# Reading a nanobody's interface with GON01_06030

The surface in question belongs to the Sphingomonas UPF0235 protein GON01_06030 and takes in several strands, part of a helix and both ends of the chain. The binder covering it is a 119-residue nanobody.

Target sequence: MPAEPWSENADGLTLTVRVTPKASRTAIAGIVPLPDGRTALSIRLAAPPVEGAANAELAACLSKTLGIPKSAITLASGQTARVKTLRISGAFEALADQLRTTLER

Starting nanobody: QVQLVESGGGLVQAGGSLRLSCAASGSISSISAMGWYRQAPGKQRELVAAITSGEIIMYADSVKGRFTISRDNAKNTVYLQMNSLKPGDTAVYYCNLFQLRRGSLLEYWGQGTQVTVSS

Predicted structure:
């Protein structure tokens, strides 16, 4: 059984993402396997090449997708990497269901 | 249930090219990604290339610039164009598919197709 890019933590949901910068528009682009055997939520980002802009756009995308404030989204690791780990505060099952619904569209 | 059928493998001289195809059929819902893995004798299966439903592409470093993955969404088919082949590319190549169905992430594998690159 493959692992989803998200898992439950004490405060909500841990999410692994893989970002693709310099896209024409920001969008969730499916689930991608990683070389280390994990999976990641693939997200293309339309962000200018300035420090922090990609991370800000990522937070905005997820805030909009999940219907939560940006303050509920924390970058746990991968500040400058394409593969990032986020912590998202909230009800785990609701957050996970919204991610699944978005991916099933 | 989903079936993955690979084709296009074979024997080729170093420097040559092959094109692999993988067609998905059966109970297909929301394909999230399709891709290719390979396993050489005595080695672990490794990711070669993947393409997501949003057409984001990932390649292993060892094949970048030589292999090209593409997808025909209407046919639920993924292709791997393999150029400038090296003896080290010799492996069984497996098609892989991730889909979301009824809220579950499901993974499917093909039976594999042999690629042999002679020097």
């Amino acid at each position: 059984m493959p692992a989803e890019p998200w898992s439950e933590n004490a405060d909500g949901l841990t999410l692994t993402v893989r970002v693709t910068p310099k896209a024409s528009r920001t969008a969730i682009a499916g689930i991608v396997p990683l070389p280390d055997g994990r999976t990641a939520l693939s997200i293309r980002l339309a962000a200018p090449p300035v420090e922090g802009a990609a991370n800000a756009e990522l937070a905005a995308c997820l805030s909009k997708t999940l219907g939560i404030p940006k303050s509920a989204i924390t970058l746990a690791s991968g500040q400058t990497a394409r593969v990032k780990t986020l912590r998202i505060s909230g009800a785990f099952e609701a957050l996970a269901d919204q991610l699944r619904t978005t991916l099933e569209r | 249930q989903v079936q993955l059928v690979e084709s296009g493998g074979g024997l080729v001289q170093a420097g040559g090219s092959l094109r692999l195809s993988c067609a998905a059929s059966g109970s297909i819902s929301s394909i999230s990604a399709m891709g290719w893995y390979r396993q050489a004798p005595g080695k672990q299966r490794e990711l070669v290339a993947a393409i997501t439903s949003g057409e984001i592409i990932m390649y292993a470093d060892s094949v970048k610039g030589r292999f090209t993955i593409s997808r025909d969404n209407a046919k639920n088919t993924v292709y791997l164009q393999m150029n400038s082949l090296k003896p080290g590319d010799t492996a069984v190549y497996y098609c892989n598919l991730f889909q979301l169905r009824r809220g579950s992430l499901l993974e499917y594998w093909g039976q594999g197709t042999q690629v042999t690159v002679s020097s």

Nothing here is measured in a lab: both structures and outcomes are computed. Numbering runs sequentially along each chain, not by an antibody scheme. Each trial makes replacements in the template, the best binder so far.

## The helix and the strand edge

Binder Ala50 rests on target Pro33, Ser53 grazes target Ala29 and Gly30, and Leu100 lies against target Leu103 and Glu104. Is the trio A50L, S53Y and L100D beneficial, detrimental or neutral?

It is predicted to be strongly detrimental, and no reliable complex emerges. Crowding at 50 or 53, or a charge beside the target's leucine, could be responsible.

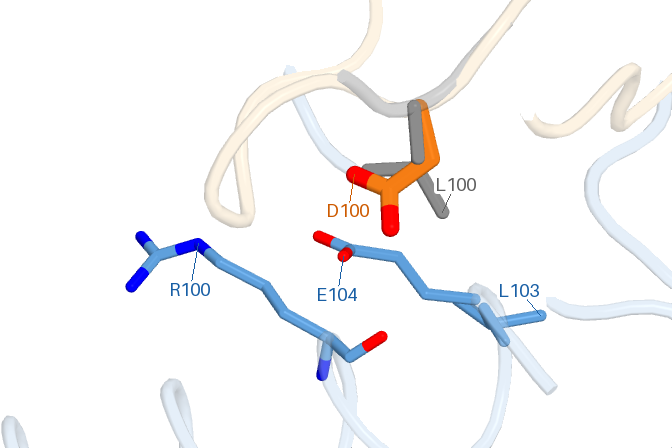
L100D is overlaid on the earlier pose near target Arg100, Leu103 and Glu104, with the old side chain gray, the new one orange and target residues blue. In every panel, a dashed line is a polar contact in that particular model; some don't hold up in repeat predictions, and the text doesn't count them.

L100F changes that same binder leucine, while S104T changes a serine with no lasting contact. Which way does binding move?

Predicted binding improves, and both replacements enter the template. Phe100 keeps the leucine's partners and adds target Trp6, Ile31 and Arg100, whereas Thr104 only brushes target Met1. The ring probably fills a hydrophobic patch more fully, though neither replacement is tested alone.

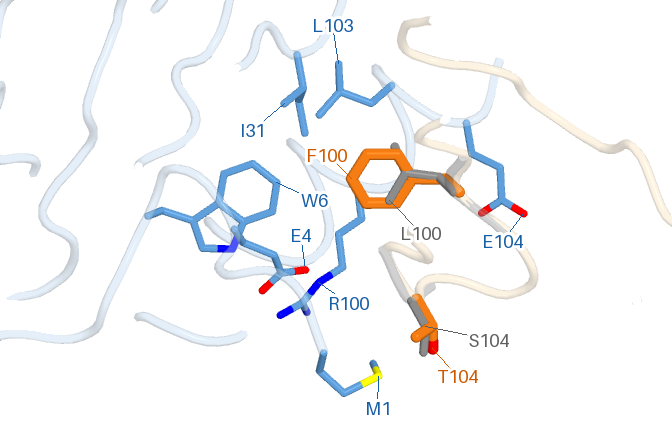
L100F and S104T are shown with target Met1, Trp6, Ile31, Arg100, Leu103 and Glu104.

Binder Ile56, in CDR2, leans on target Thr20, Ala29 and Arg44. Does I56A disrupt the association?

No, the modelled association improves, so Ala56 is carried forward. It makes only light contacts, but binder Ile57 gains a backbone hydrogen bond to target Arg18 and Leu47 reaches target Leu34. A few other contacts lapse, yet less bulk may let the loop settle better.

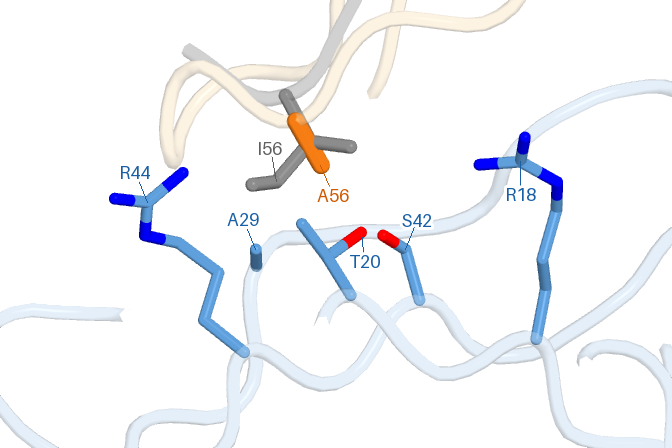
I56A is shown with target Arg18, Thr20, Ala29, Ser42 and Arg44.

Binder Gly54 and Arg102 form backbone hydrogen bonds with target Ala29 and Glu104, respectively, and Phe100 covers target Ile31, Leu103 and Glu104. Do G54D, F100K and R102P together help, harm or do neither?

They do great harm in the prediction, leaving no trustworthy pose. Lysine may suit the hydrophobic patch poorly, and proline may constrain CDR3.

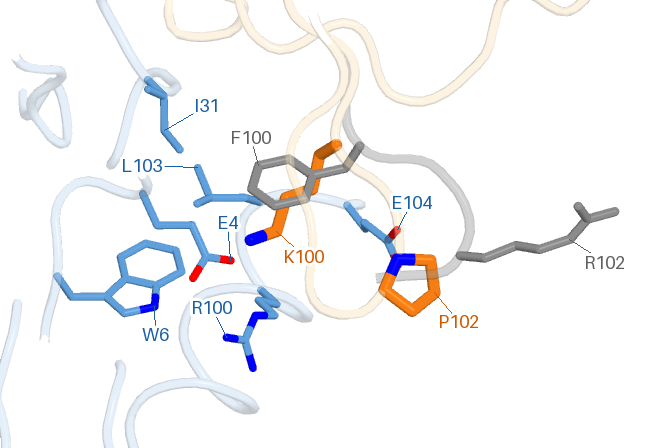
F100K and R102P are overlaid on the earlier pose near target Trp6, Ile31, Leu103 and Glu104.

## The target's chain ends and central strand

R102F replaces the binder arginine bonded to target Glu104, and E107F replaces a glutamate resting on target Pro2. Does binding rise or fall?

Computed binding falls steeply. Phe107 still meets Pro2, but Phe102 loses the backbone bond. In CDR1, binder Ser30 and Ser32 give up their bonds to target Glu104 and Ile31, suggesting that the interface shifts.

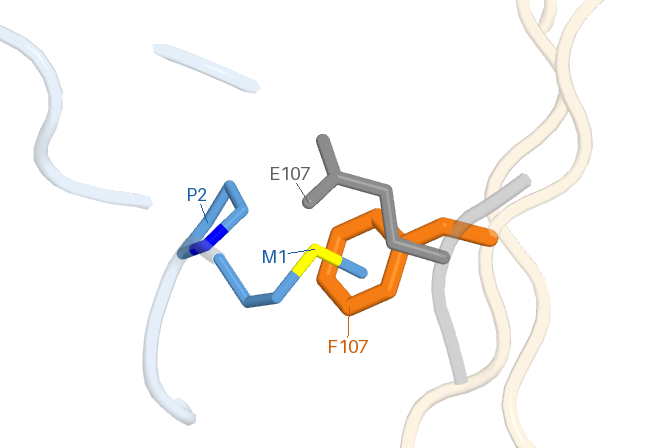
E107F is shown with target Met1 and Pro2.

Binder Ala50 sits on target Pro33, Ile57 bonds to target Arg18, and Phe100 occupies the patch around target Leu103. Do A50M, I57L and F100R disturb the complex?

Yes, severely: the prediction finds no dependable arrangement. Extra bulk at 50 and charge at 100 are again plausible causes, but they cannot be separated.

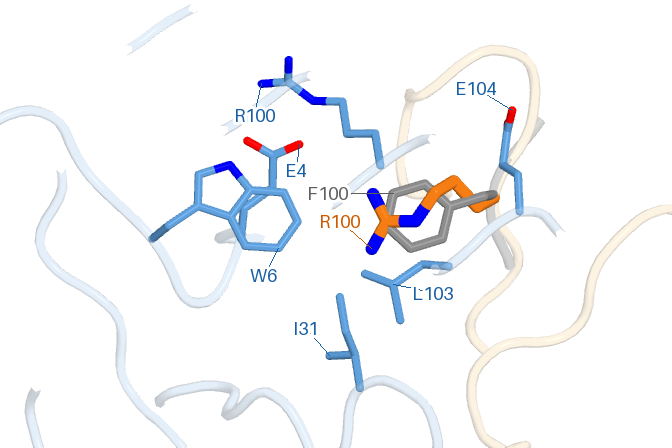
F100R is overlaid on the earlier pose near target Trp6, Ile31, Arg100 and Leu103.

S30T alters the binder serine bonded to the backbone of target Glu104, and F100K replaces the ring beside target Ile31 and Leu103. Is the pair favorable, unfavorable or neutral?

It is predicted to be very unfavorable, with no credible pose. Since serine to threonine is a modest change, suspicion falls on the lysine, although it is not isolated.

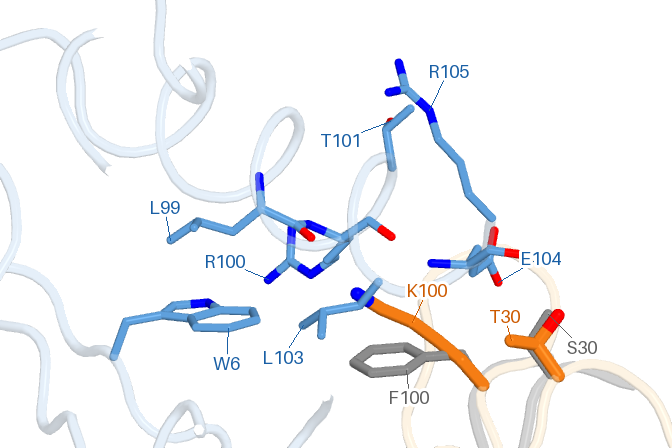
F100K and S30T are overlaid on the earlier pose near target Trp6, Leu103, Glu104 and Arg105.

Binder Phe98 lies across target Pro2, Pro33 and Thr39, while Leu106 skims target Pro2. Where do F98P and L106F take binding?

They take it far downward in the model. Pro98 only grazes target Ile31, and Phe106 has no stable partner. Proline probably leaves the target's nonpolar surface uncovered and may distort the base of CDR3.

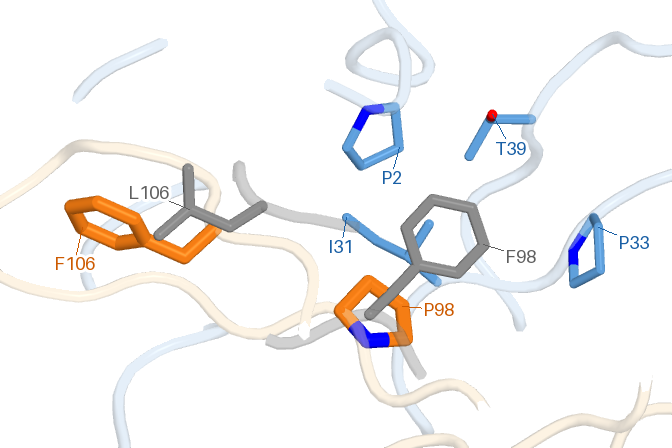
F98P and L106F are shown with target Pro2, Ile31, Pro33 and Thr39.

Binder Ser32 bonds to the backbone of target Ile31, Ala33 brushes target Ile31 and Pro33, and Thr104 just reaches target Glu104. Do S32T, A33P and T104I weaken the association?

Yes, the predicted weakening is large. The new proline spreads over target Ala29 through Val32 and Ile104 stays peripheral, but Thr32 loses its bond, as do binder Ser30 and Thr52. The added packing apparently fails to compensate.

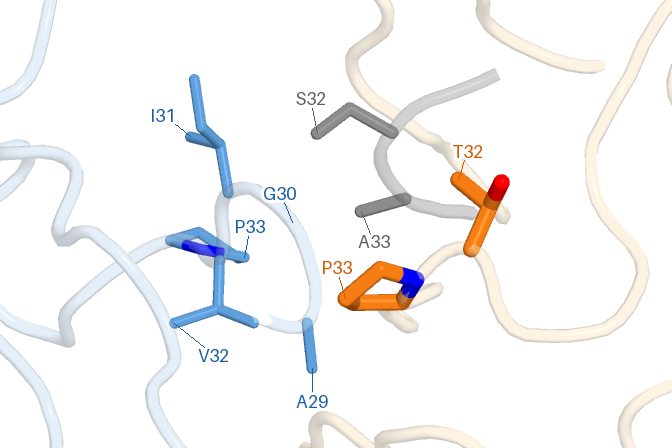
A33P and S32T are shown with target Ala29 through Pro33.

Binder Ser30 and Gly103 both hydrogen-bond to target Glu104, and Leu105 contacts target Pro2, Glu4 and Ile31. Are S30Q, G103S and L105M an asset, a liability or neither?

Together they are a major predicted liability. Met105 keeps the same partners and Ser103 adds a bond to Glu104, while Gln30 and binder Ile57 and Arg102 each lose one. These changes do not clearly explain so large a drop.

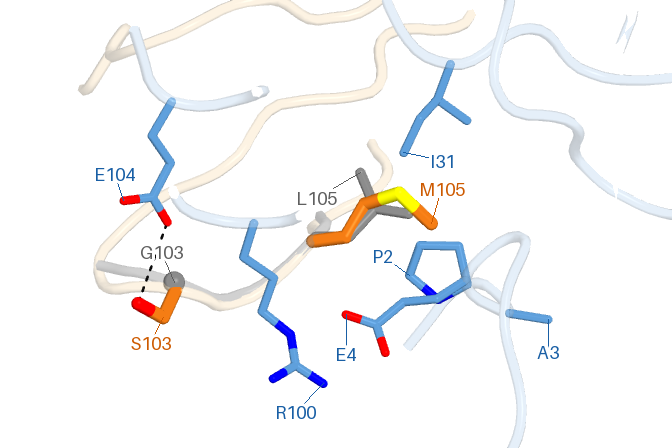
L105M and G103S are shown with target Pro2, Glu4, Ile31 and Glu104.

Binder Ser32 bonds to target Ile31, Ala56 lightly touches target Thr20, Ala29, Ser42 and Arg44, and Leu106 skims target Pro2. In which direction do S32I, A56S and L106M push binding?

Expected binding drops sharply. Ile32 meets target Leu103 and Glu104 instead, Ser56 remains marginal, and Met106 rests on target Met1 and Pro2. Binder Ser30 and Ile57 lose their hydrogen bonds, perhaps because the loops are displaced.

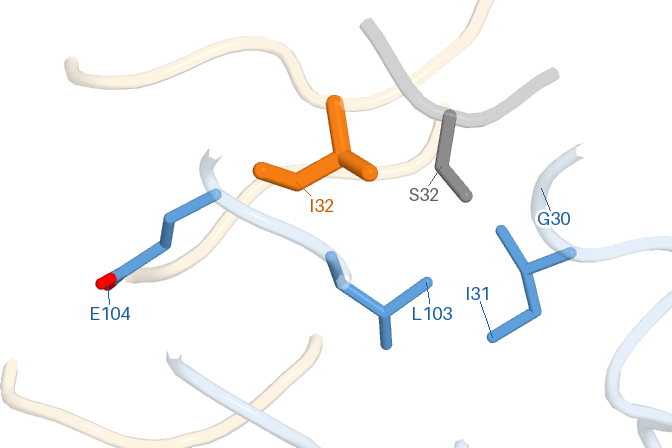
S32I is shown with target Gly30, Ile31, Leu103 and Glu104.

## The arginines and the interface rim

Binder Met58 lies against target Arg18 and Pro35, Phe98 against target Pro2, Pro33 and Thr39, and Glu107 against target Pro2. Do M58E, F98L and E107D disrupt the pairing?

No, they promote it in the prediction, and all three join the template. Glu58 forms salt bridges with target Arg18 and Arg82, Leu98 covers target Pro2, Ile31 and Pro33, and Asp107 retains Pro2. CDR1 exchanges the bonds from Ser30 and Ser32 for packing by its own Ile31. Charge pairing may contribute, but no replacement earns the credit alone.

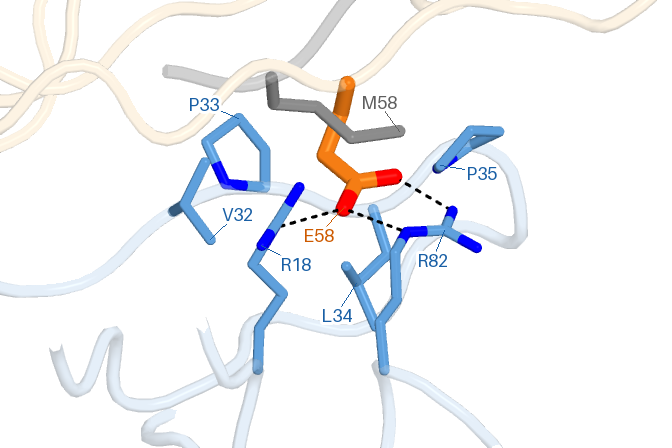
M58E is shown with target Arg18, Leu34, Pro35 and Arg82.

Binder Gly54 now bonds through its backbone to target Arg44, and Phe100 touches target Trp6, Ile31, Arg100, Leu103 and Glu104. Are G54E and F100Y beneficial, detrimental or neutral?

They are predicted to be neutral, so the template stands. Glu54 forms salt bridges with target Arg25 and Arg44, and Tyr100 keeps most of the ring's contacts while bonding to target Glu4. The cost of removing water from these polar groups may offset their new bonds.

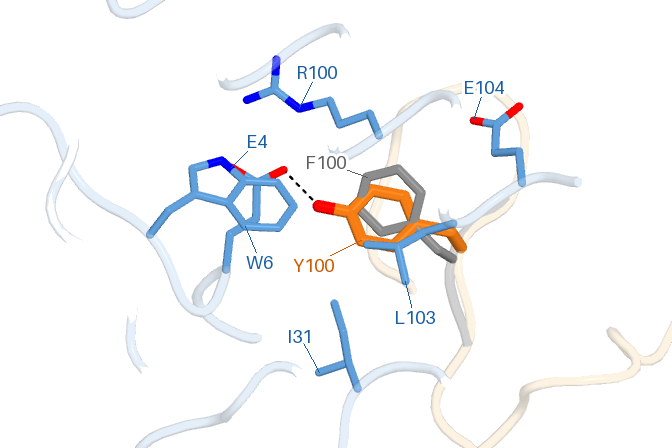
F100Y is shown with target Glu4, Trp6, Ile31, Arg100 and Leu103.

Binder Ser29 bonds to the backbone of target Arg105, and Leu98 covers target Pro2, Ile31 and Pro33. What do S29P and L98G do to binding?

Modelled binding deteriorates greatly. Pro29 loses the bond, and Gly98 merely brushes target Met1. As with proline at 98, the likely problem is lost hydrophobic cover, though a second replacement again clouds the picture.

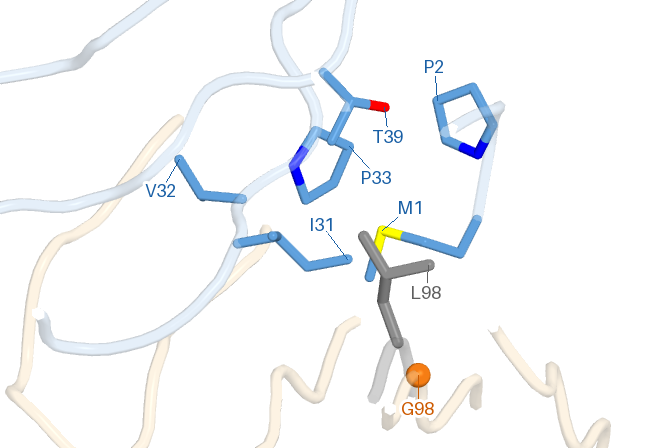
L98G is shown with target Met1, Pro2, Ile31 and Pro33.

The binder's Ile31 contacts target Ala29, Gly30, Leu103 and Arg105, while Glu58 pairs with target Arg18 and Arg82. Do I31Y and E58S loosen the complex?

No, predicted association is about the same, and the template is kept. Tyr31 reaches target Ile28 and Thr102, while Ser58 trades the salt bridges for a bond to the backbone of target Pro33. Either the bridges are dispensable or other gains mask their loss.

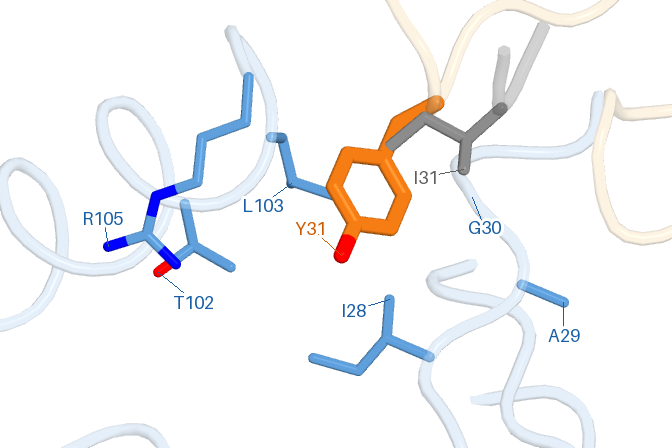
I31Y is shown with target Ile28, Gly30, Thr102, Leu103 and Arg105.

Binder Leu106 makes only glancing contact with target Pro2. Does L106P help, hurt or change nothing?

It hurts predicted binding. Pro106 grazes target Met1, and binder Ile31 loses contact with target Ala29, Gly30 and Arg105. The effect seems indirect, perhaps passed on through the CDR3 backbone.

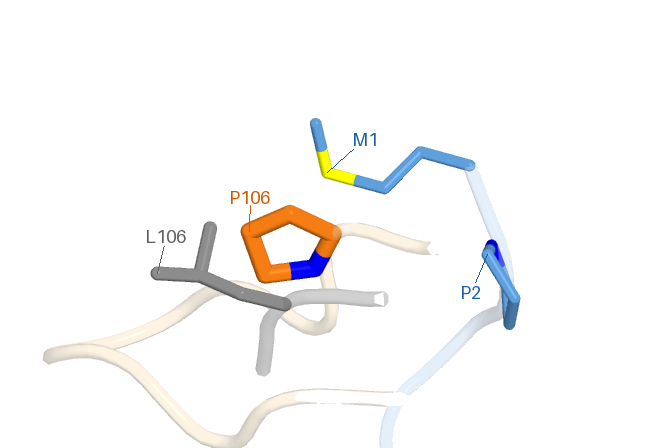
L106P is shown with target Met1 and Pro2.

S53G changes a binder serine lacking steady contacts, alongside G54E at the bond to target Arg44 and F100Y in the patch around target Leu103. Does binding go up or down?

Computed binding hardly moves. Gly53 has no steady partner and Tyr100 again bonds to target Glu4. Glu54 rests on target Ala29 without salt bridges, which suggests that those contribute little.

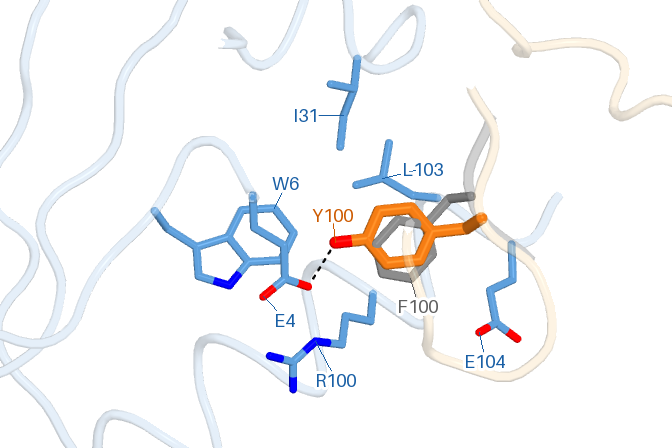
F100Y is shown with target Glu4, Trp6, Ile31, Arg100 and Leu103.

G54E and F100Y, at those same sites, now accompany L106P, which replaces the binder leucine skimming target Pro2. Is the association disrupted?

No, it is predicted to be roughly unchanged, and the template stays. Glu54 keeps the backbone bond to target Arg44, Tyr100 packs only against target Arg100 and Leu103, and Pro106 meets target Met1. The proline's cost seems to depend on context, for reasons the contacts do not reveal.

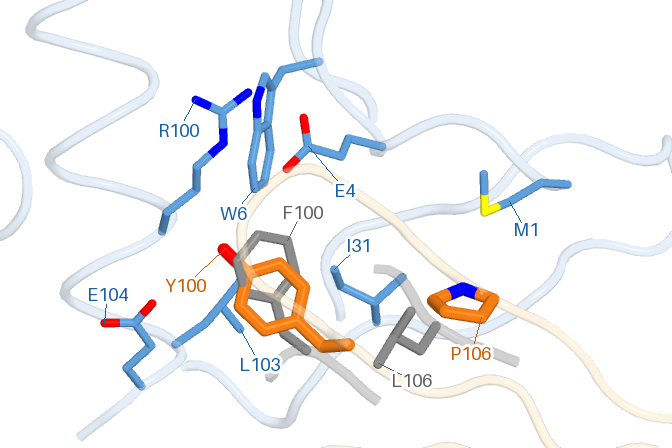
F100Y and L106P are shown with target Met1, Trp6, Arg100 and Leu103.

## The whole interface

The best design carries I56A, M58E, F98L, L100F, S104T and E107D. It is predicted to bind far better than the starting nanobody, with a confidently modelled interface.

Final sequence: QVQLVESGGGLVQAGGSLRLSCAASGSISSISAMGWYRQAPGKQRELVAAITSGEAIEYADSVKGRFTISRDNAKNTVYLQMNSLKPGDTAVYYCNLLQFRRGTLLDYWGQGTQVTVSS

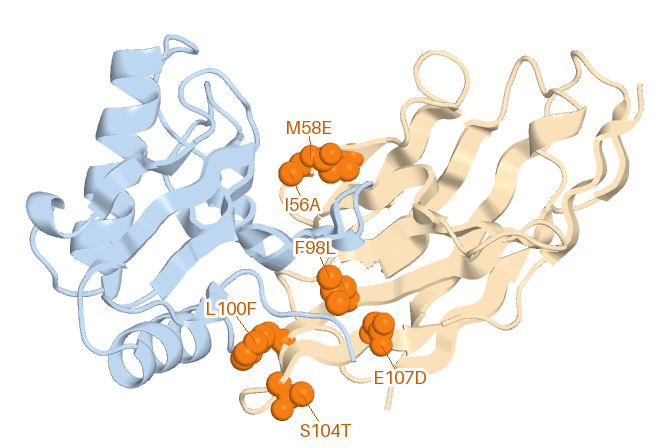
The final complex shows the target in pale blue, the binder in pale orange and the changed side chains as orange spheres.

The predictions favor hydrophobic cover from CDR3: an aromatic ring at binder position 100 against target Trp6, Ile31 and Leu103, with leucines at 98 and 105 over target Pro2 and Ile31. In CDR2 they favor alanine over isoleucine at 56 and a backbone bond from 57 to target Arg18. Glutamate at 58 suits target Arg18 and Arg82, but may not be essential.

They argue against charge at binder position 100, bulk at 50, and proline or glycine at 98, although each appears only alongside other replacements. Proline at 106 is unfavorable on its own, and extra polar contacts at the rim bring no clear predicted gain.